A nanobody against an AlpA family transcriptional regulator

Target, an AlpA family transcriptional regulator from Halomonas (possibly one domain of it): MSIVEKEDRYLTDLCICKRYKISRSTVWRWIKDGVIPPPIRIGPRAVRWRLSVLVAWERTLPSGSPAFNLAKRKH
Binder, the starting nanobody: QVQLQESGGGLVQAGGSLRLSCAVSGISVSRAYMYWYRQAPGKQRELVAIIMTNGRTFYADSAKGRFTISRDNTKNTVYLQMDNLKPEDTAVYYCNAILRFEEYWGQGTQVTVSS

Modelled complex:
């Protein structure tokens, strides 16, 4: 267990849509195709992405391609 | 019951290599998203490497070019090969799995890199 993991943010699929400027259907297709790390279950019918995992994953993307996270994009 | 058990940590000289293993029972590593994390004293836990269900890999910047995540489906084991180790790689390394949105953690293995 992490000593310093005090706080993490848990994002919905709509948060993912806003963050990466993609549709909800694209979010779930990306999960299916292994493009993006998957969410985790936090309740009976609730899954969420851990923001720290997404941030780490974003840093592994090709140089000059931060297009997935903070750049404005068309769907 | 799902269990993840890390091994292969230890003390190594800077520039050296170690291979960490994560032996998994209760789920198949071929169907899971497998991760290595690490946590140094006084720091937040950070992602090191990911291997996705389709075999694609991703690495944190600090690991890129030096560390390699892989898996052996017949042994149901995930590996982290760590080369050209540096003192800043000193941390407890944790194996993590996500399958069907359920998350599982190992207990960690200590890696210490002396200068």
């Amino acid at each position: 267990m992490s000593i310093v993991e005090k706080e993490d943010r848990y994002l919905t699929d709509l948060c993912i849509c806003k963050r990466y400027k993609i549709s909800r259907s694209t979010v779930w297709r990306w999960i299916k195709d292994g493009v993006i790390p998957p969410p985790i279950r936090i309740g009976p019918r609730a899954v969420r992405w851990r923001l720290s995992v997404l941030v780490a994953w974003e840093r592994t993307l090709p140089s000059g391609s931060p297009a997935f996270n903070l750049a404005k994009r068309k769907h | 019951q799902v269990q993840l058990q890390e091994s292969g940590g230890g003390l190594v000289q800077a520039g050296g290599s170690l291979r960490l293993s994560c032996a998994v029972s209760g789920i198949s590593v071929s169907r899971a998203y497998m991760y290595w994390y690490r946590q140094a004293p006084g720091k937040q836990r950070e992602l090191v490497a990911i291997i996705m269900t389709n075999g694609r890999t991703f690495y944190a910047d600090s690991a890129k070019g030096r560390f390699t995540i892989s898996r052996d489906n017949t042994k149901n084991t995930v590996y982290l090969q760590m080369d050209n180790l540096k003192p800043e790689d000193t941390a407890v390394y944790y194996c993590n799995a996500i399958l069907r949105f359920e998350e599982y953690w190992g207990q960690g293995t200590q890696v210490t890199v002396s200068s």

Residues are numbered sequentially along each chain, not by an antibody scheme. Every verdict on binding here is a forecast drawn from a computed score for the modelled interface, and the structures are models too; nothing has been measured. "Ranks" always refers to that predicted order.

Where does the nanobody sit? The target offers a mostly greasy surface: helix residues such as Ile31, Ala56 and Trp57, a proline-rich loop from Gly34 to Pro39, and a strand carrying Ile40 and Arg41. Two positive charges, Arg41 and Arg50, lie among them. In the starting model, binder Tyr33 in CDR1 packs against Pro38, and its side chain hydrogen-bonds to the backbone of Ile31. In CDR2, Met52 covers Gly34 and Ile36, while Phe58 lies on Trp57 and Thr60. In CDR3, Ile98 and Phe101 fill the greasy strand and loop, Glu102 forms a salt bridge with Arg41, and Glu103 forms one with Arg50.

1. Q: Binder Glu102, in CDR3, pairs with target Arg41. What does the mutation glutamate 102 to tryptophan do?
A: The mutant ranks about level with the starting design, which stays the working design. The salt bridge to Arg41 goes, but Trp102 still packs on that arginine, and neighbouring Phe101 now also touches Pro38. Perhaps the broad aromatic surface makes up for the lost charge pairing.

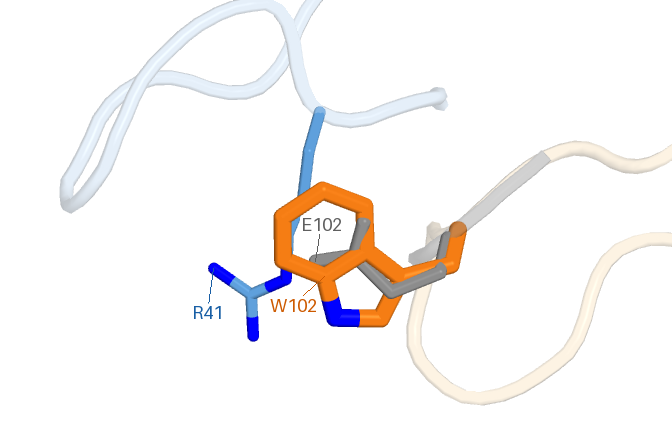
Close-up of glutamate 102 to tryptophan, with the old side chain in gray, the new one in orange and target Arg41 in blue. Only one of the repeated predictions is pictured each time, with dashes for its possible hydrogen bonds; the text goes by what most predictions agree on, which may be fewer bonds.

2. Q: Arg100, also in CDR3, comes only marginally near target Arg41. What follows from arginine 100 to asparagine?
A: This mutant ranks better and becomes the working design. Asn100 makes no firmer contact than the arginine did, and framework Leu47 even loses its packing on Ala56. The likeliest reason is charge: a positive side chain near Arg41 is replaced by a neutral one.

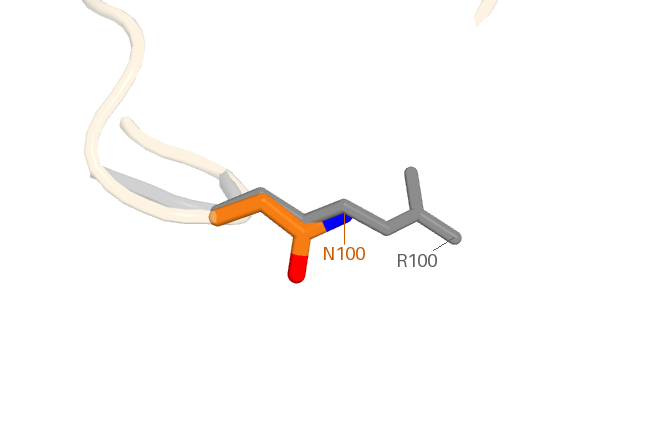
Close-up of arginine 100 to asparagine; no target residue is close enough to be drawn.

3. Q: Two CDR3 residues change together: isoleucine 98 to threonine and glutamate 102 to proline. Does the loop tolerate both?
A: It ranks far worse, and the working design stands. Before, Ile98 packs on Pro38 and Ile40, and Glu102 pairs with Arg41. Afterwards the model settles on no trustworthy placement, so no new contacts can be read. Losing greasy surface at 98 may hurt, but the pair cannot be separated here.

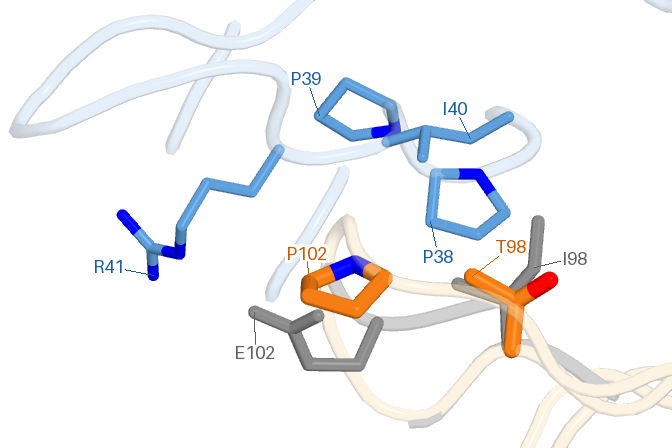
Close-up of isoleucine 98 to threonine and glutamate 102 to proline, laid onto the earlier design's pose, with target Pro38, Pro39, Ile40 and Arg41.

4. Q: Glu103, near the end of CDR3, packs on Ile40 and forms a salt bridge with Arg50. Is glutamate 103 to aspartate, which keeps the charge, a harmless swap?
A: Not by the prediction: the mutant ranks worse and is set aside. Yet Asp103 keeps both contacts, and the backbone of Asn100 even gains a hydrogen bond to Arg41. The listed contacts therefore don't explain the drop; the shorter side chain may simply fit less well.

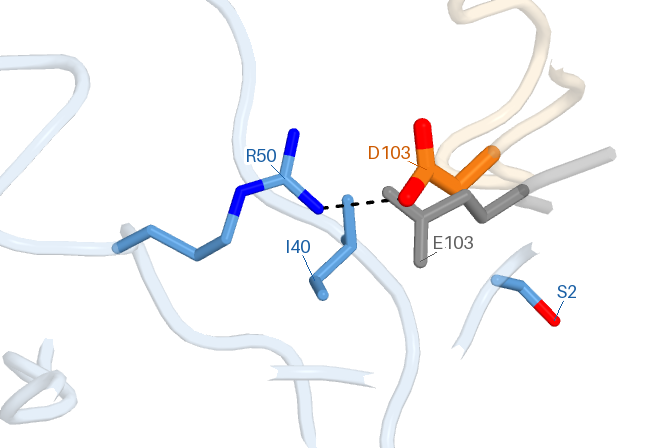
Close-up of glutamate 103 to aspartate, with target Ser2, Ile40 and Arg50.

5. Q: Now CDR1 and CDR3 change at once, by tyrosine 33 to isoleucine and glutamate 103 to tryptophan. What becomes of the interface?
A: The double mutant falls far down the ranking, and the working design is kept. Tyr33 had been packing on Pro38, and Glu103 on Ile40 while paired with Arg50. The new model gives no reliable pose. Trp103 cannot offer a negative charge to Arg50, a plausible part of the trouble, though the share of each mutation is unknown.

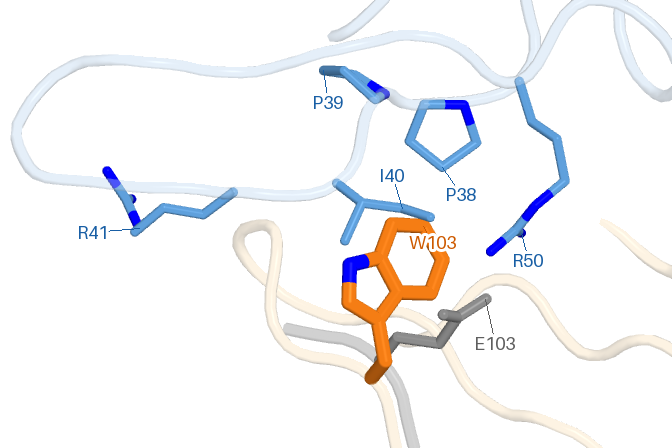
Close-up of glutamate 103 to tryptophan, laid onto the earlier design's pose, with target Pro38, Pro39, Ile40, Arg41 and Arg50.

6. Q: Thr57, in CDR2, has no lasting contact with the target. Can threonine 57 to alanine matter?
A: It can: the mutant ranks higher and is carried forward as the working design. Ala57 has no lasting contact either, so the contacts give no reason for the gain. All one can say is that the smaller, less polar side chain is well accepted.

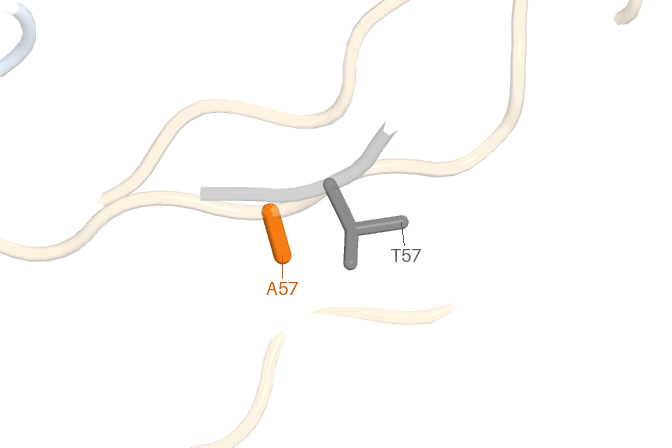
Close-up of threonine 57 to alanine; no target residue is close enough to be drawn.

7. Q: Ile50 in CDR2 lies at the edge of Val53, and Ile98 in CDR3 packs on Pro38 and Ile40. How does the pair isoleucine 50 to tyrosine and isoleucine 98 to glutamate fare?
A: It ranks far worse, leaving the working design in place. The model finds no dependable arrangement, so the new side chains cannot be placed. A charged glutamate is a poor match for the greasy patch that Ile98 covers, though the tyrosine at 50 may share the blame.

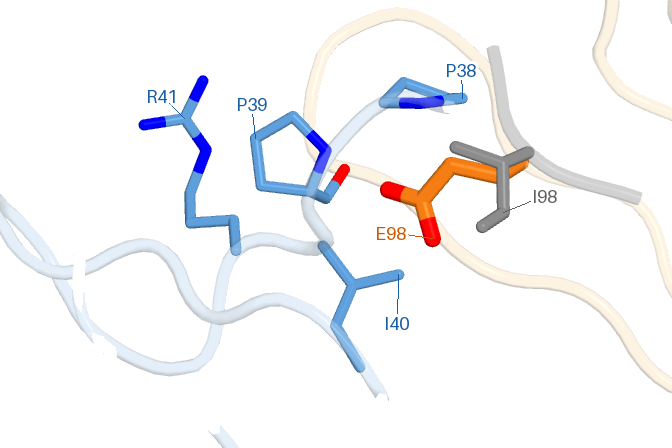
Close-up of isoleucine 98 to glutamate, laid onto the earlier design's pose, with target Pro38, Pro39, Ile40 and Arg41.

8. Q: Phe101 sits deep in the CDR3 contact, against Trp28, Ile31, Pro39, Arg41 and Val47. With Arg41 so close, would phenylalanine 101 to glutamate gain a charge pairing?
A: The mutant ranks far lower, and the working design is unchanged. No trustworthy pose remains, and with it go the greasy packing and the backbone-to-backbone hydrogen bond with Arg41. Most of Phe101's neighbours are nonpolar, which probably outweighs any attraction to one arginine.

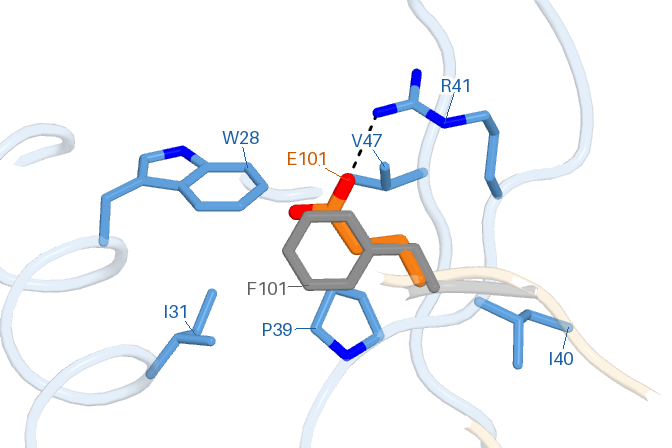
Close-up of phenylalanine 101 to glutamate, with target Trp28, Ile31, Pro39, Ile40, Arg41 and Val47.

9. Q: What if greasy residues are exchanged for larger greasy ones, methionine 52 to tryptophan in CDR2 and isoleucine 98 to phenylalanine in CDR3?
A: Again the result ranks far worse, and the working design holds. Met52 had packed on Pro37, and Ile98 on Pro38 and Ile40; the double mutant has no confident placement at all. Size is the natural suspect, since the greasy character is kept, but either mutation could be responsible.

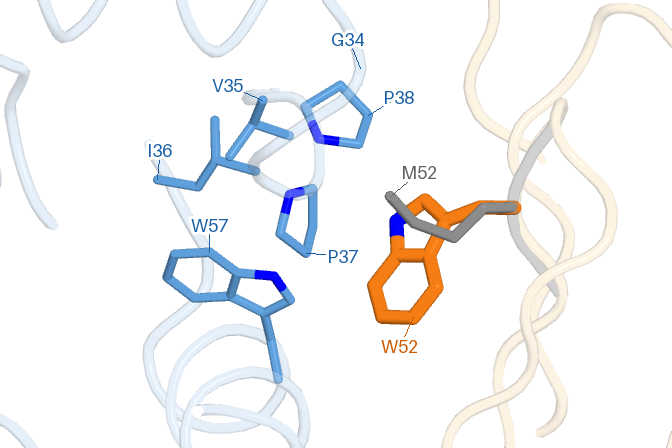
Close-up of methionine 52 to tryptophan, laid onto the earlier design's pose, with target Gly34, Val35, Ile36, Pro37, Pro38 and Trp57.

10. Q: Tyr33 in CDR1 packs on Pro38. Changed by itself, what does tyrosine 33 to arginine do?
A: It ranks far worse and goes no further. The aromatic packing on Pro38 disappears along with any reliable pose. A positive charge probably suits this proline surface less well than an aromatic ring.

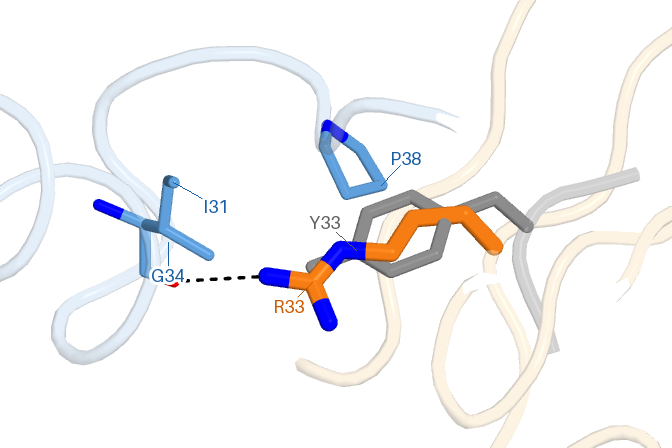
Close-up of tyrosine 33 to arginine, with target Ile31, Gly34 and Pro38.

11. Q: Phe58 in CDR2 lies across Trp57 and Thr60, which looks like a valuable contact. What happens on phenylalanine 58 to alanine?
A: The mutant ranks better and becomes the working design. Ala58 touches only Ala56, and Met52 loses Pro37. In return, the Tyr33 side chain gains a hydrogen bond to the backbone of Gly34 and packing on Pro37, while framework Gln44 reaches Glu5. Perhaps removing a bulky ring lets the rest of the surface settle closer.

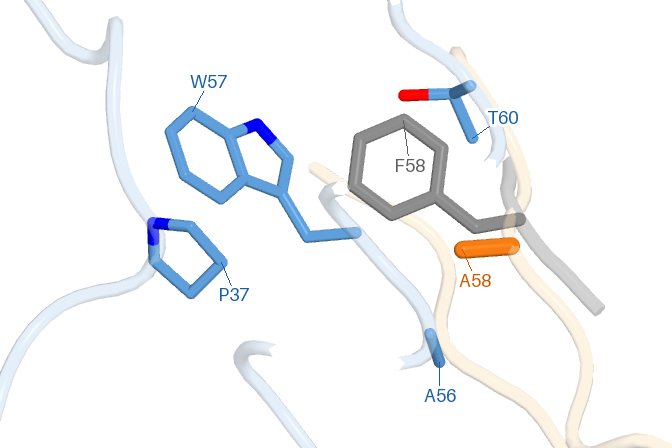
Close-up of phenylalanine 58 to alanine, with target Pro37, Ala56, Trp57 and Thr60.

12. Q: Ser28, in CDR1, makes no steady contact with the target. Does serine 28 to threonine change anything?
A: Hardly: the mutant ranks about the same, and the working design stays. Thr28 is as free of the target as Ser28 was. Gln44 loses its touch on Glu5, with no visible effect on the ranking. Two small, polar side chains away from the contact would be expected to behave alike.

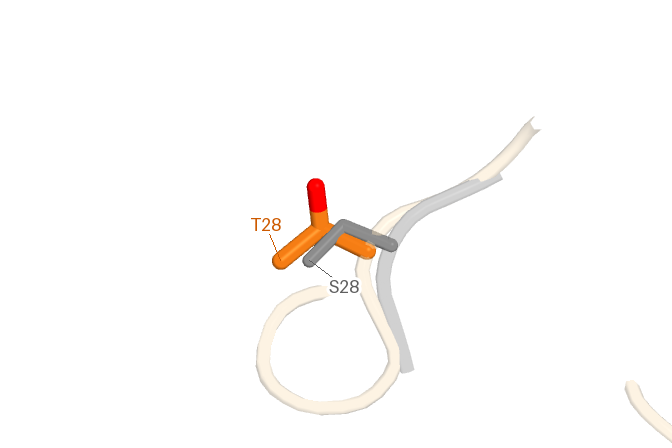
Close-up of serine 28 to threonine; no target residue is close enough to be drawn.

13. Q: Glu103 is still paired with Arg50. What if its charge is reversed, by glutamate 103 to lysine?
A: The mutant ranks far worse and is dropped. Lys103 still packs on Ile40, but the salt bridge is gone and the whole pose shifts. Gln44 leaves Glu5, and Arg56 loses its side-chain hydrogen bond to the backbone of Thr60. Two positive charges facing each other, lysine and Arg50, are the likely cause.

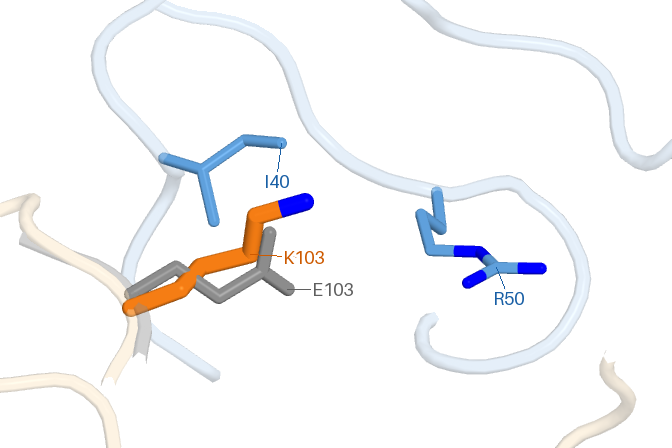
Close-up of glutamate 103 to lysine, with target Ile40 and Arg50.

14. Q: Glutamate failed at position 101. Is a smaller greasy residue acceptable there, by phenylalanine 101 to valine?
A: It ranks level with the working design, which is therefore retained. Val101 keeps Trp28, Pro39, Arg41 and the backbone-to-backbone hydrogen bond, trading Ile31 for Val47. Around it, Tyr33 switches its hydrogen bond from the backbone of Gly34 to that of Ile31, Met52 regains Pro37, and Leu47 lets go of Ser52. Nonpolar character seems to count for more here than an aromatic ring.

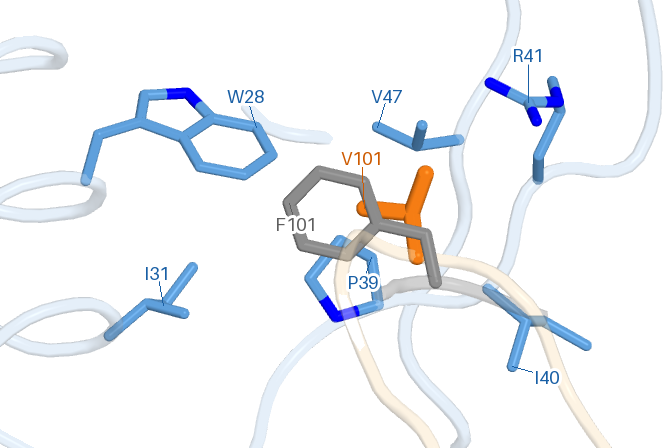
Close-up of phenylalanine 101 to valine, with target Trp28, Ile31, Pro39, Ile40, Arg41 and Val47.

15. Q: Tyr33 now packs on Pro37 and Pro38 and bonds to the backbone of Gly34. Would tyrosine 33 to leucine, greasy but not aromatic, serve as well?
A: No, the prediction ranks it far lower, and the working design remains. Leu33 keeps Pro38 but loses Pro37 and the hydrogen bond, which a leucine side chain cannot make. The pose shifts: Tyr37 gains hydrogen bonds to Asp8 and Ser52 and Ile50 reaches Trp57, while Tyr35 loses Val53 and Gln44 loses Glu5. Those gains evidently don't compensate.

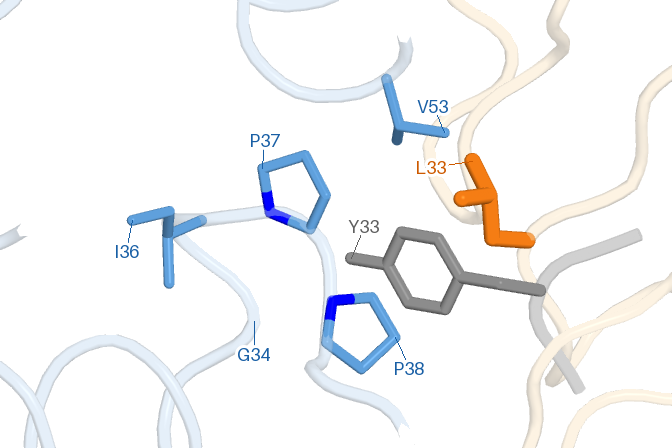
Close-up of tyrosine 33 to leucine, with target Gly34, Ile36, Pro37, Pro38 and Val53.

16. Q: The working design has changed since arginine was tried at position 33. Does tyrosine 33 to arginine do better in the new setting?
A: It still ranks far worse, and nothing is carried forward. This time contacts can be read: Arg33 hydrogen-bonds to the backbone of Gly34 and Ile36 and keeps Pro38, but loses Pro37. Extra hydrogen bonds do not rescue it, which suggests that the uncharged aromatic ring matters.

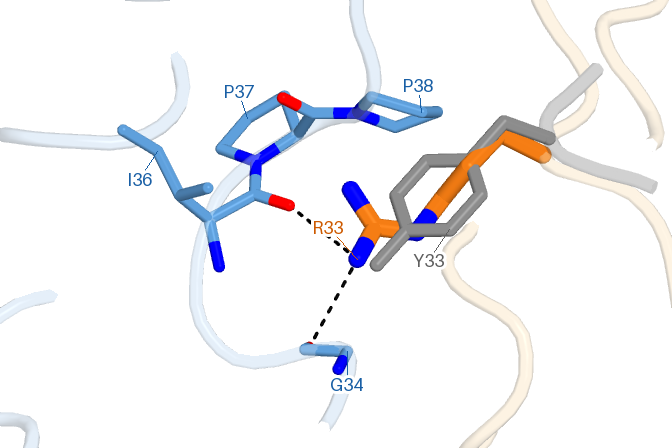
Close-up of tyrosine 33 to arginine in the later working design, with target Gly34, Ile36, Pro37 and Pro38.

17. Q: Two mutations arrive together: tyrosine 59 to aspartate in CDR2, where the tyrosine only grazes Ala56 and the target's Arg59, and phenylalanine 101 to tyrosine in CDR3. What is their joint effect?
A: The pair ranks better and becomes the working design. Binder Asp59 forms a salt bridge with target Arg59, and its backbone hydrogen-bonds to the same residue. Tyr101 packs on Ile31, Pro38 and Pro39 and keeps the backbone-to-backbone bond with Arg41, but leaves Trp28. Ile50 moves from Val53 to Ala56 and Trp57, and Met52 reaches Ile36; Tyr33 loses its bond to Gly34, and Ala58 loses Ala56. The new pairing of opposite charges is an attractive explanation, but the two mutations were not tested apart.

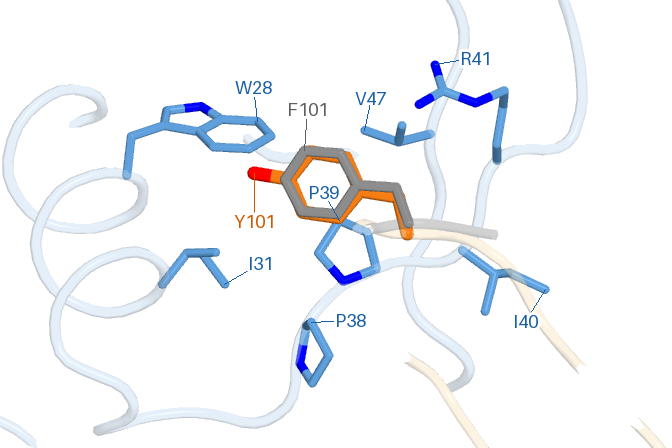
Close-up of phenylalanine 101 to tyrosine, with target Trp28, Ile31, Pro38, Pro39, Ile40, Arg41 and Val47.

18. Q: Finally, alanine 57 to leucine in CDR2 is combined with tyrosine 101 to lysine in CDR3. Does the interface hold?
A: The double mutant ranks far worse, and the working design is kept. Leu57, like Ala57, only skims Thr60. Lys101 retains the backbone bond with Arg41 and packs on Trp28, but gives up Ile31, Pro38 and Pro39, and Ile50 swaps Trp57 for Val53. Lysine also brings a positive charge close to Arg41, a probable cost, though leucine's part is not isolated.

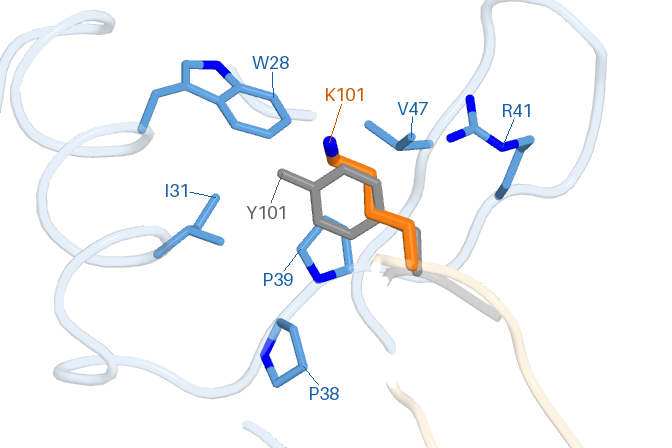
Close-up of tyrosine 101 to lysine, with target Trp28, Ile31, Pro38, Pro39, Arg41 and Val47.

The best design overall is thus the one reached with aspartate 59 and tyrosine 101, which also carries asparagine 100, alanine 57 and alanine 58. It ranks far better than the start, and its modelled interface is a confident one.

Final design: QVQLQESGGGLVQAGGSLRLSCAVSGISVSRAYMYWYRQAPGKQRELVAIIMTNGRAADADSAKGRFTISRDNTKNTVYLQMDNLKPEDTAVYYCNAILNYEEYWGQGTQVTVSS

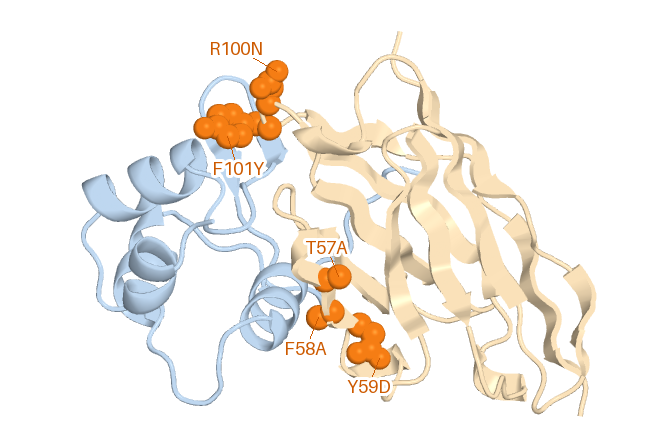
The whole final complex, with the target in pale blue, the binder in pale orange, and the side chains that differ from the start as orange spheres.

What does this target want from a binder? The predictions favor an uncharged, greasy centre ringed by well-placed negative charges. Position 33 is the clearest case: tyrosine, against Pro37 and Pro38, is favored, while leucine and arginine each rank far worse on their own. At 101, a nonpolar or aromatic side chain suits the surface around Ile31 and Pro39. Phenylalanine and valine rank alike, tyrosine does well alongside aspartate 59, and glutamate fails badly.

Position 98 appears to want isoleucine against Pro38 and Ile40, but its replacements were only tried with other mutations, so that lesson is tentative. The same caution covers larger side chains at 50 and 52.

For charge, keep glutamate at 103, facing Arg50: aspartate ranks worse and lysine far worse. Aspartate at 59, facing the target's Arg59, looks promising but unproven alone. Glutamate at 102 pairs with Arg41, yet tryptophan ranks equally, so that charge seems optional.

Small or neutral residues are favored at 57, 58 and 100, even where a bulky ring makes visible contacts. Above all, avoid adding positive charge near Arg41 and Arg50, and avoid burying any charge in the greasy centre.